# Shaping a minibinder against a bacterial UPF0175 family protein

A phenylalanine in a loop rich in aromatic rings marked the middle of the site on the target, a bacterial UPF0175 family protein. On one side lay a helix presenting a tryptophan, and on the other a helix lined with leucines and arginines.

Target sequence: MTTVQIELPDEVVTLIGSEQKVREEAKEALVLNLVRKGAISRAKAAELLGMSLWDLPQLLARYEIPWFHYRKLDVEADLEMLRRRRG

Starting minibinder, 65 residues: MSERERKLQEIFEQALEAALEYLEGLIESGEADPEAPDFSDEENAEAQRVFEEVRQALLEEYRQQ

Backbone model:
Amino acid sequence: MTTVQIELPDEVVTLIGSEQKVREEAKEALVLNLVRKGAISRAKAAELLGMSLWDLPQLLARYEIPWFHYRKLDVEADLEMLRRRRG
Amino acid sequence: MSERERKLQEIFEQALEAALEYLEGLIESGEADPEAPDFSDEENAEAQRVFEEVRQALLEEYRQQ
Repeated sequence: MTTVQIELPDEVVTLIGSEQKVREEAKEALVLNLVRKGAISRAKAAELLGMSLWDLPQLLARYEIPWFHYRKLDVEADLEMLRRRRG
Repeated sequence: MSERERKLQEIFEQALEAALEYLEGLIESGEADPEAPDFSDEENAEAQRVFEEVRQALLEEYRQQ
């Protein structure tokens, strides 16, 4: 676990609502941007955000990221993860 | 987590696995373009239909228990 400090304009914090909400939304936005770029799979994003895979579709919809836009590497990674969970 | 929630999660995961096995099958059969890193929009749309079909079937089976 790594903590990164950033300086934000006070208005950004006020518009979002609180420092805690800023921290939560920043983590979400960064991880989901990695999904959007094709750097990580959907299963990996759920792991990094500490949420279950079945909760993730609602979050992806809020960020306008389609679930079924797979790279070939993503299929292998997500199948491996799902098969381990069934194990 | 309640037993209902656990079952719904299992249904989601089983349906997702079926959809991903469909995509894996396209690679294995040679139907997917091996030079493209992504599945096509049509291939992804069909995977989504597989997911939803399997999910609905499992939900119906669960409702009848």

None of these binders was made or assayed; all structures and outcomes are predictions.

In the starting model, binder helix 1 ran from target Trp54 past Phe68 to the arginine-rich helix. The binder's loop followed target Tyr70 to Lys72, and its helix 2 covered target Phe68. Each design made paired replacements in the template, the best binder up to that point, so outcomes belonged to the pair.

## 1. Glu21 to Gln, Pro37 to Ser

Replacing Glu21 with Gln and Pro37 with Ser was predicted to be harmless but no help, and the template stayed. Position 21 in helix 1 gave up a salt bridge to target Arg83, suggesting that this bridge was dispensable. In the loop, Ser37 kept the main-chain hydrogen bond to target Lys72.

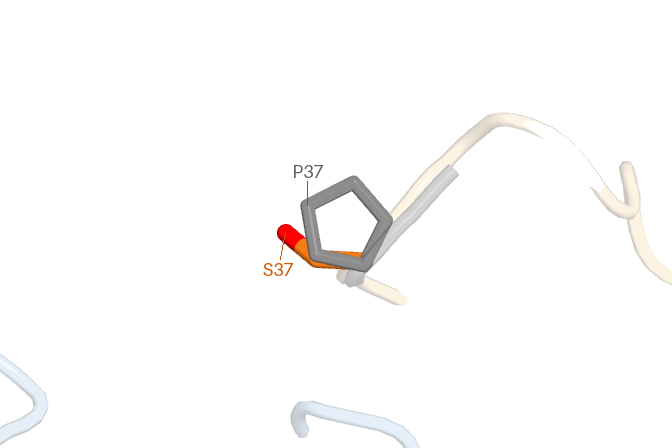
Pro37 to Ser, with the old side chain gray and the new one orange; target residues, blue in close-ups, were too distant to draw here. In every panel, a dashed line is a polar contact in that particular model; the discussion ignores those that don't recur across predictions.

## 2. Pro37 to Glu, Gln48 to Lys

The design with Pro37 to Glu and Gln48 to Lys ranked higher and became the template. Glu37 still bonded through its backbone to target Lys72, and Lys48 in helix 2 lay against target Phe68 as glutamine had. Elsewhere, contacts were only lost, including that of binder Leu16 with target Leu53, so the contacts did not explain the gain.

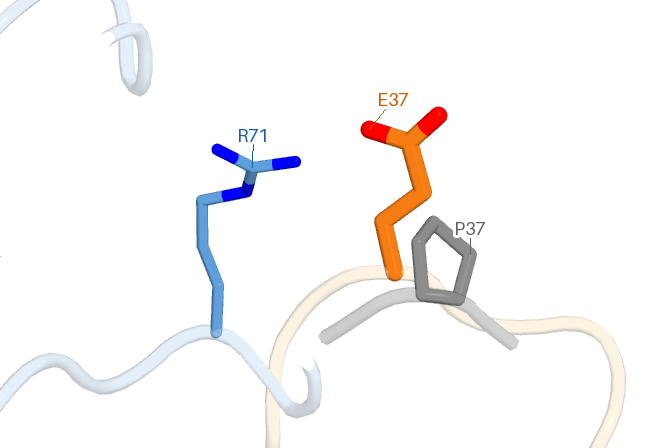
Pro37 to Glu beside target Arg71.

## 3. Asn44 to Gln, Glu53 to Ala

With Asn44 to Gln and Glu53 to Ala, both in helix 2, the modelled interface improved, and the pair was carried forward. Gln44 left target Phe68 but retained the contact with His69 and the hydrogen bond to the Tyr70 backbone. Binder position 53 had no lasting partner in either form.

Binder Leu16 now reached target Tyr70 and binder Phe51 reached target Trp67, although binder Phe39 lost its backbone bond to Tyr70. The longer amide may have let the helices settle better around the aromatic loop.

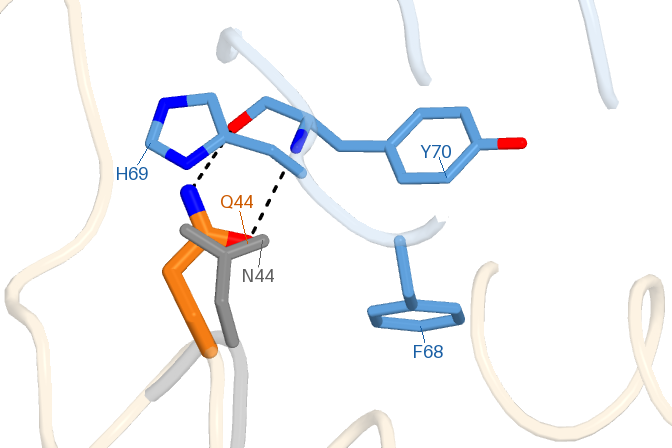
Asn44 to Gln with target Phe68, His69 and Tyr70.

## 4. Ala36 to Val, Phe51 to Glu

Ala36 to Val with Phe51 to Glu was expected to reduce affinity sharply. Val36 preserved the loop's backbone bond to target Lys72. Glu51 stayed on target Phe68 and found a salt bridge to target Arg42 and a hydrogen bond to Tyr70, but lost Trp67. The polar gains probably could not repay the cost of placing a charge among aromatic rings.

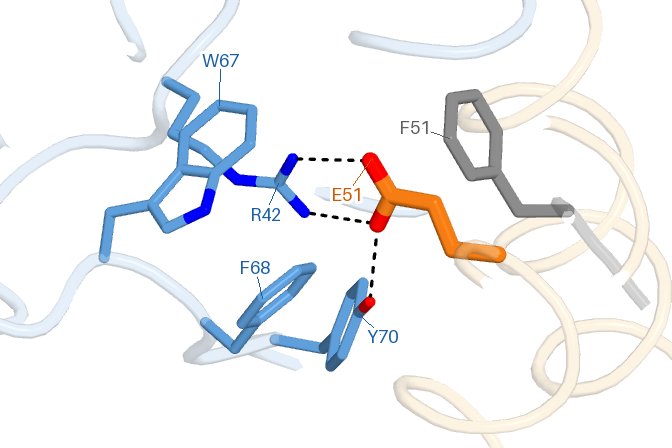
Phe51 to Glu among target Arg42, Trp67, Phe68 and Tyr70.

## 5. Gln9 to Glu, Glu24 to Pro

Changing Gln9 to Glu and Glu24 to Pro gave a far lower rank. Glu9 only grazed target Trp54, where glutamine had rested, and Pro24 lost the contact with target Leu79. Proline lacks the amide hydrogen that a helix relies on, so it may have distorted helix 1. Consistent with that, neighbouring Leu23 came away from target Val75.

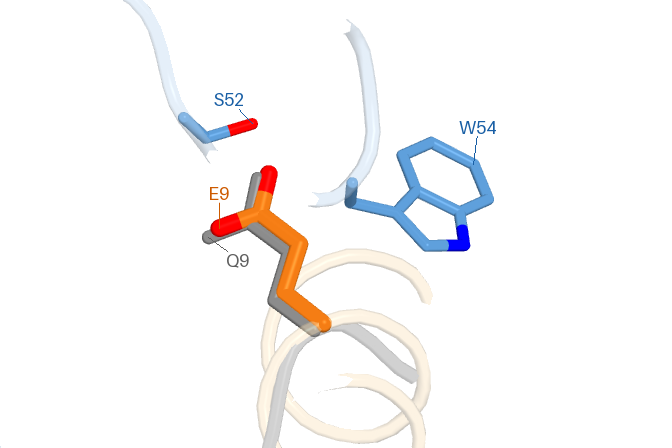
Gln9 to Glu near target Ser52 and Trp54.

## 6. Phe12 to Leu, Leu16 to Asp

Together, Phe12 to Leu and Leu16 to Asp were predicted to be very harmful, and the binder could not be placed reliably. In the template, Phe12 had nestled among target Leu53, Trp54, Pro57 and Trp67, and Leu16 among target Trp67, Phe68, Tyr70 and Leu82. A smaller side chain and a carboxylate were presumably poor matches for this hydrophobic surface.

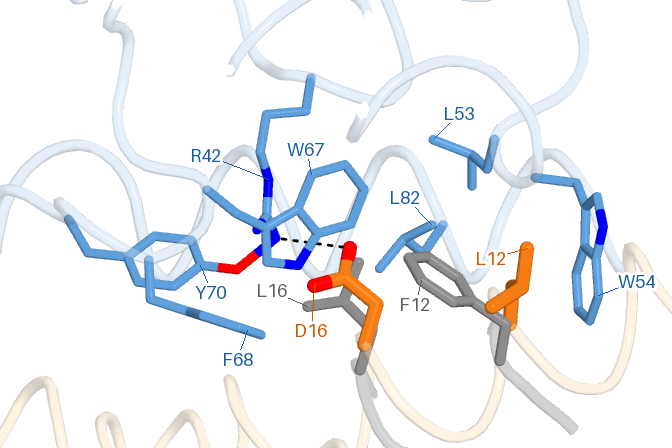
Leu16 to Asp and Phe12 to Leu, with target residues including Trp54, Trp67, Phe68 and Leu82.

## 7. Leu23 to Phe, Gln44 to Lys

After Leu23 to Phe and Gln44 to Lys, the modelled interface deteriorated badly. Phe23 kept leucine's partners, target Tyr70 and Val75, but binder Leu16 lost target Phe68 and Tyr70. Lys44 shifted from target His69 to Phe68 and made no bond to the Tyr70 backbone. Either crowding by the rigid ring or loss of the amide could have been responsible.

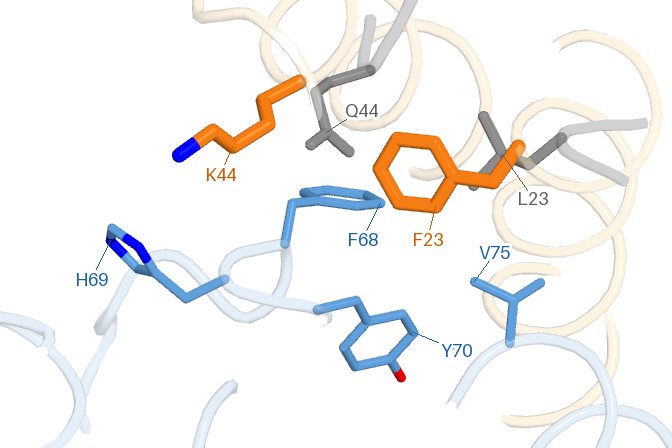
Leu23 to Phe and Gln44 to Lys around target Phe68, His69, Tyr70 and Val75.

## 8. Glu21 to Val, Ala32 to Glu

Glu21 to Val with Ala32 to Glu ranked lower. Val21 scarcely reached target Leu79 and Arg83, both engaged by the glutamate, while Glu32 in the loop gained a salt bridge to target Lys72. Since design 1 had tolerated losing the Arg83 bridge, valine's short reach or weak helix preference may have mattered more than charge.

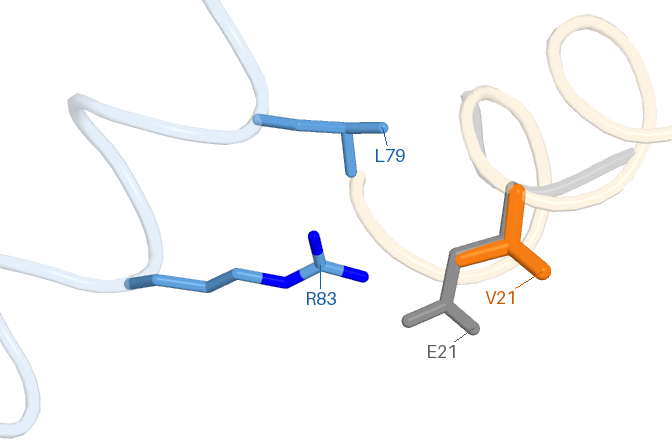
Glu21 to Val facing target Leu79 and Arg83.

## 9. Pro34 to Phe, Phe51 to Tyr

Replacing Pro34 with Phe and Phe51 with Tyr was expected to reduce affinity greatly, and no dependable binding arrangement emerged. Pro34 had merely brushed target Lys72, whereas Phe51 had leaned on target Trp67 and Phe68. The added hydroxyl may have been hard to bury, or the loop may have needed proline's stiffness.

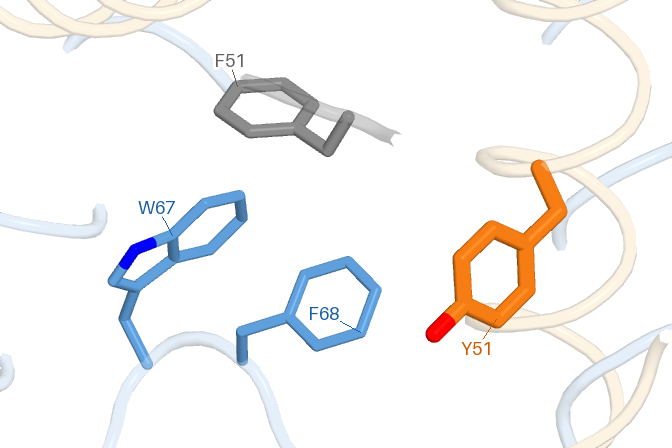
Phe51 to Tyr, laid onto the template's pose, with target Trp67 and Phe68.

## 10. Leu8 to Ile, Leu23 to Asn

The design carrying Leu8 to Ile and Leu23 to Asn ranked far lower, with its position on the target uncertain. Leu8 had contacted target Trp54, and Leu23 had covered target Tyr70 and Val75. A short polar amide seemed ill suited to the latter patch, though the isoleucine could have contributed too.

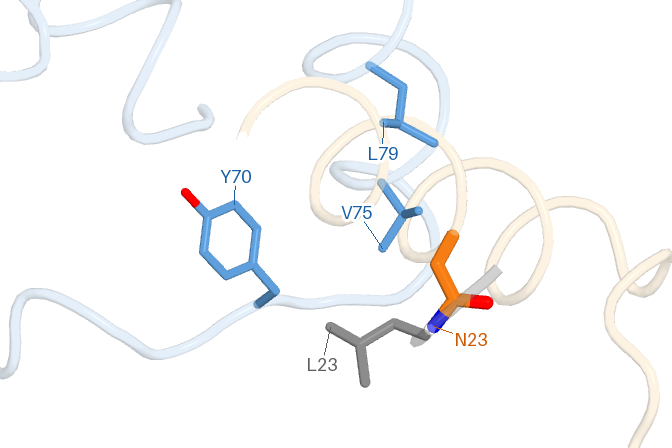
Leu23 to Asn, superimposed on the template's pose, near target Tyr70, Val75 and Leu79.

## 11. Phe12 to Leu, Leu16 to Ile

Phe12 to Leu with Leu16 to Ile was predicted to be severely harmful and yielded no trustworthy complex. Unlike in design 6, both positions facing target Trp67 stayed hydrophobic. This suggested that shape mattered as well, although the Leu12 common to both designs could have accounted for both outcomes.

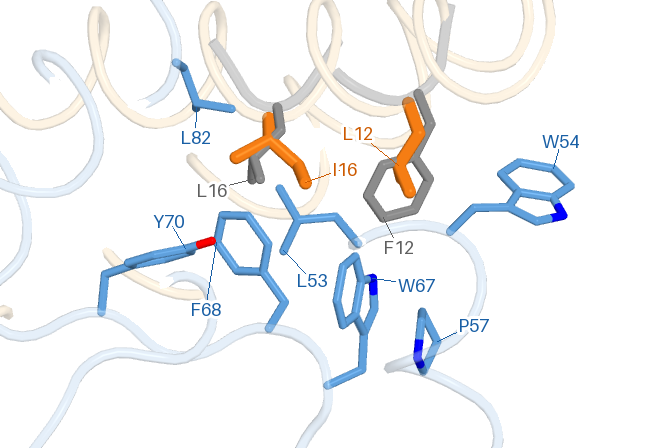
Leu16 to Ile and Phe12 to Leu, with target residues including Trp54, Pro57, Trp67 and Tyr70.

## 12. Leu8 to Ile, Ala19 to Ile

With Leu8 to Ile and Ala19 to Ile, the binder ranked much lower. Ile8 still met target Trp54 and Ile19 still met target Phe68, but binder Leu16 lost Phe68. Extra bulk at position 19 may have crowded that ring. Ile8 had also appeared in design 10, however, and remained a suspect.

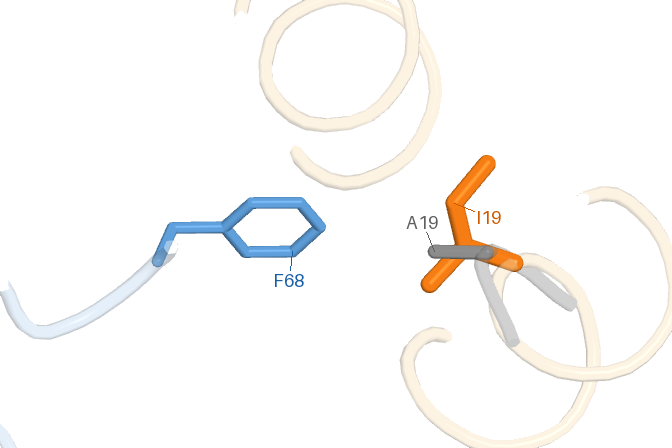
Ala19 to Ile against target Phe68.

## 13. Leu8 to Tyr, Gln44 to Leu

Changing Leu8 to Tyr and Gln44 to Leu was expected to reduce affinity. Tyr8 maintained the contact with target Trp54. Leu44 remained on target His69, but its side chain could not hydrogen-bond to the Tyr70 backbone, and binder Phe51 slipped off target Phe68. As in design 7, the missing bond was a plausible cause.

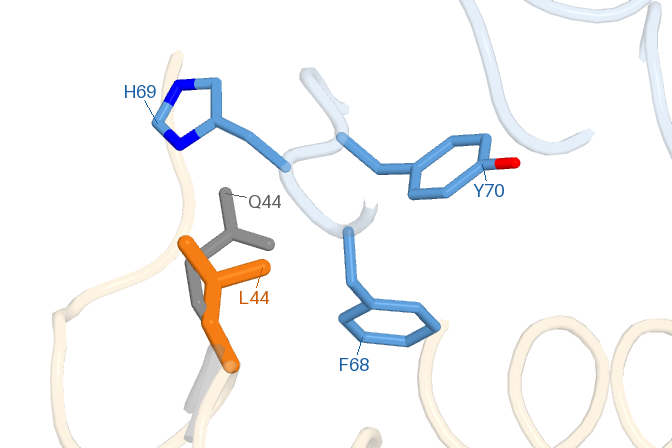
Gln44 to Leu beside target Phe68, His69 and Tyr70.

## 14. Asp33 to Asn, Phe51 to Val

Under Asp33 to Asn and Phe51 to Val, the modelled interface deteriorated. Asn33 kept the backbone bond to target Lys72, while the smaller Val51 reached target Phe68 but no longer Trp67. Binder Leu8 and Phe12 also lost target Trp54 and Pro57, respectively, hinting that the loosening had spread to helix 1.

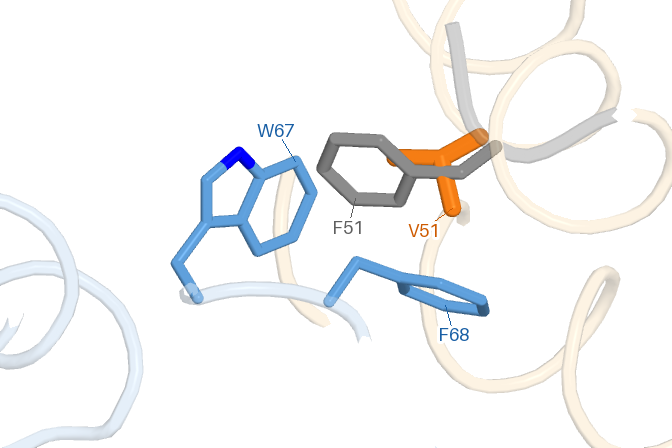
Phe51 to Val with target Trp67 and Phe68.

## 15. Gln9 to Leu, Glu13 to Asp

Gln9 to Leu with Glu13 to Asp ranked far lower. Leu9 stayed against target Trp54. The shorter Asp13 retained the contact with target Leu82 and the salt bridge to Arg85, losing only its packing against that arginine. So small a change did not explain the size of the drop.

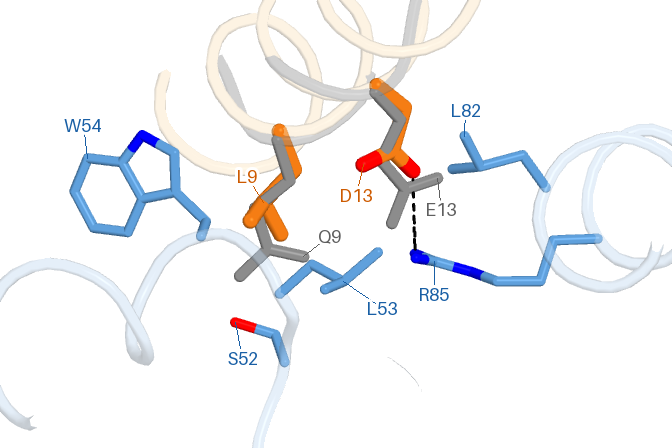
Glu13 to Asp and Gln9 to Leu, with target residues including Trp54, Leu82 and Arg85.

## 16. Leu23 to Met, Arg55 to Tyr

Replacing Leu23 with Met and Arg55 with Tyr was expected to enhance affinity, and this design became the template. Met23 held target Tyr70 and Val75 and added Phe68, which binder Leu16 released. Tyr55 in helix 2 just skimmed target Trp54, whereas the arginine had had no stable partner. Methionine's flexible, nonpolar chain may have fitted where phenylalanine and asparagine did not, though its effect was not separated from that of Tyr55.

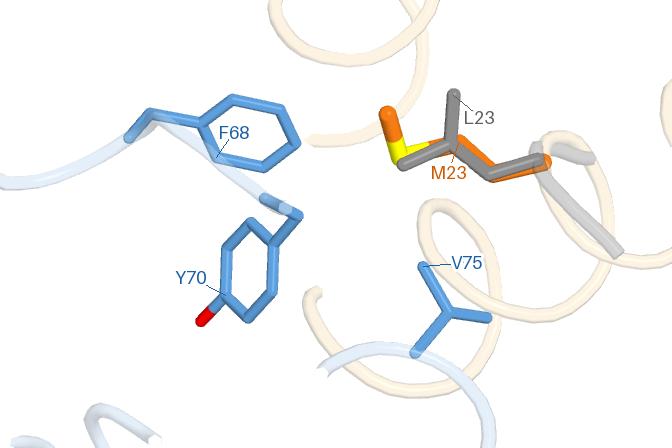
Leu23 to Met among target Phe68, Tyr70 and Val75.

## 17. Phe39 to Ile, Phe51 to Leu

The combination of Phe39 to Ile and Phe51 to Leu was predicted to be strongly harmful. In the loop, Ile39 made a main-chain bond to target Tyr70 but forfeited the ring's packing against Arg71, Lys72 and Val75. Leu51 still touched target Trp67 and Phe68, while helix 1 shed contacts with target Trp54, Pro57 and Tyr70. The smaller side chains probably could not replace the rings' broad surfaces.

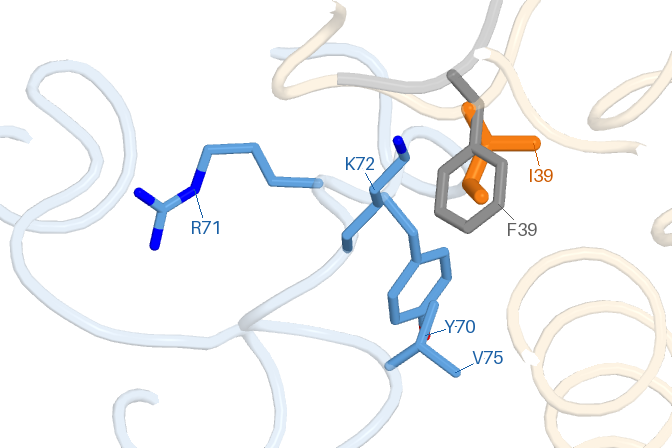
Phe39 to Ile alongside target Tyr70, Arg71, Lys72 and Val75.

## 18. Glu5 to Ala, Glu21 to Tyr

The design with Glu5 to Ala and Glu21 to Tyr ranked lower. Ala5 retained little of the glutamate's contact with target Trp54. Tyr21 lay against target Leu79 and Arg83, exchanging the salt bridge for a hydrogen bond. Given design 1, reduced cover of Trp54 or tyrosine's bulk seemed at least as likely a cause as the lost bridge.

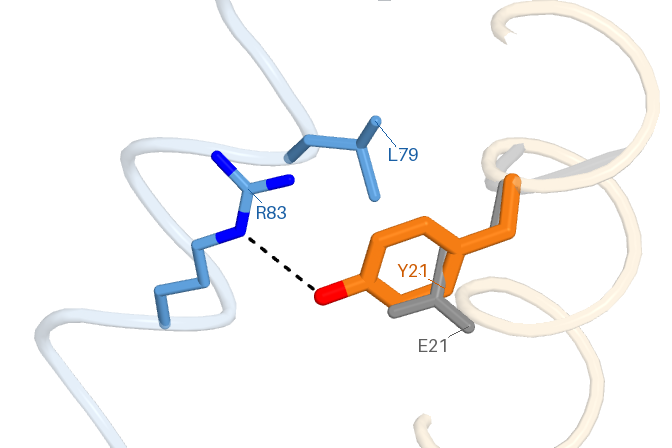
Glu21 to Tyr next to target Leu79 and Arg83.

## 19. Glu24 to Asp, Asp33 to Ser

With Glu24 to Asp and Asp33 to Ser, the modelled interface deteriorated. Ser33 preserved the backbone bond to target Lys72. Asp24 still touched target Leu79 but lost the salt bridge to Arg83, probably because its shorter chain could not span the gap.

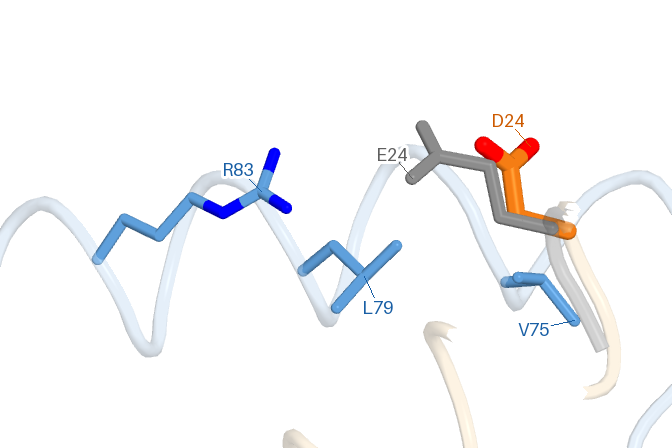
Glu24 to Asp with target Val75, Leu79 and Arg83.

## The final design and what the target wants

Design 16 was the best overall and ranked far higher than the start, with a confidently predicted interface. It carried Leu23 to Met, Pro37 to Glu, Asn44 to Gln, Gln48 to Lys, Glu53 to Ala and Arg55 to Tyr.

Final sequence: MSERERKLQEIFEQALEAALEYMEGLIESGEADPEAEDFSDEEQAEAKRVFEAVYQALLEEYRQQ

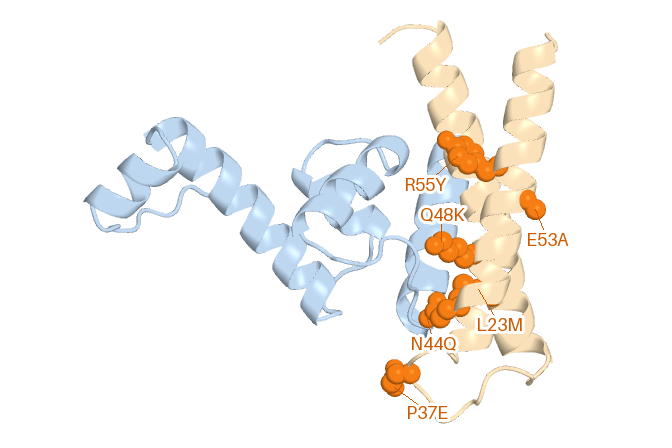
The final complex, with the target pale blue, the binder pale orange and side chains that differ from the start as orange spheres.

Read with the caution that replacements came in pairs, the predictions favored a closely fitted hydrophobic face on binder helix 1: Phe12 against target Trp54 and Trp67, Leu16 beside it, a small Ala19 over target Phe68, and a flexible Met23 against target Tyr70 and Val75. Binder Leu20, never varied, completed this face. Binder Leu8 and Gln9 were favored at target Trp54, and phenylalanines at binder positions 39 and 51 along the target's loop.

Among polar groups, the predictions favored a glutamine at binder position 44 bonding to the target Tyr70 backbone, and glutamates at 13 and 24 reaching target Arg85 and Arg83. The binder's loop held target Lys72 through backbone bonds that survived several side-chain changes. The predictions argued against polar or charged residues in the hydrophobic face, smaller substitutes for the phenylalanines, rigid bulk at 19 or 23, and proline in helix 1, even where a new polar contact appeared in exchange.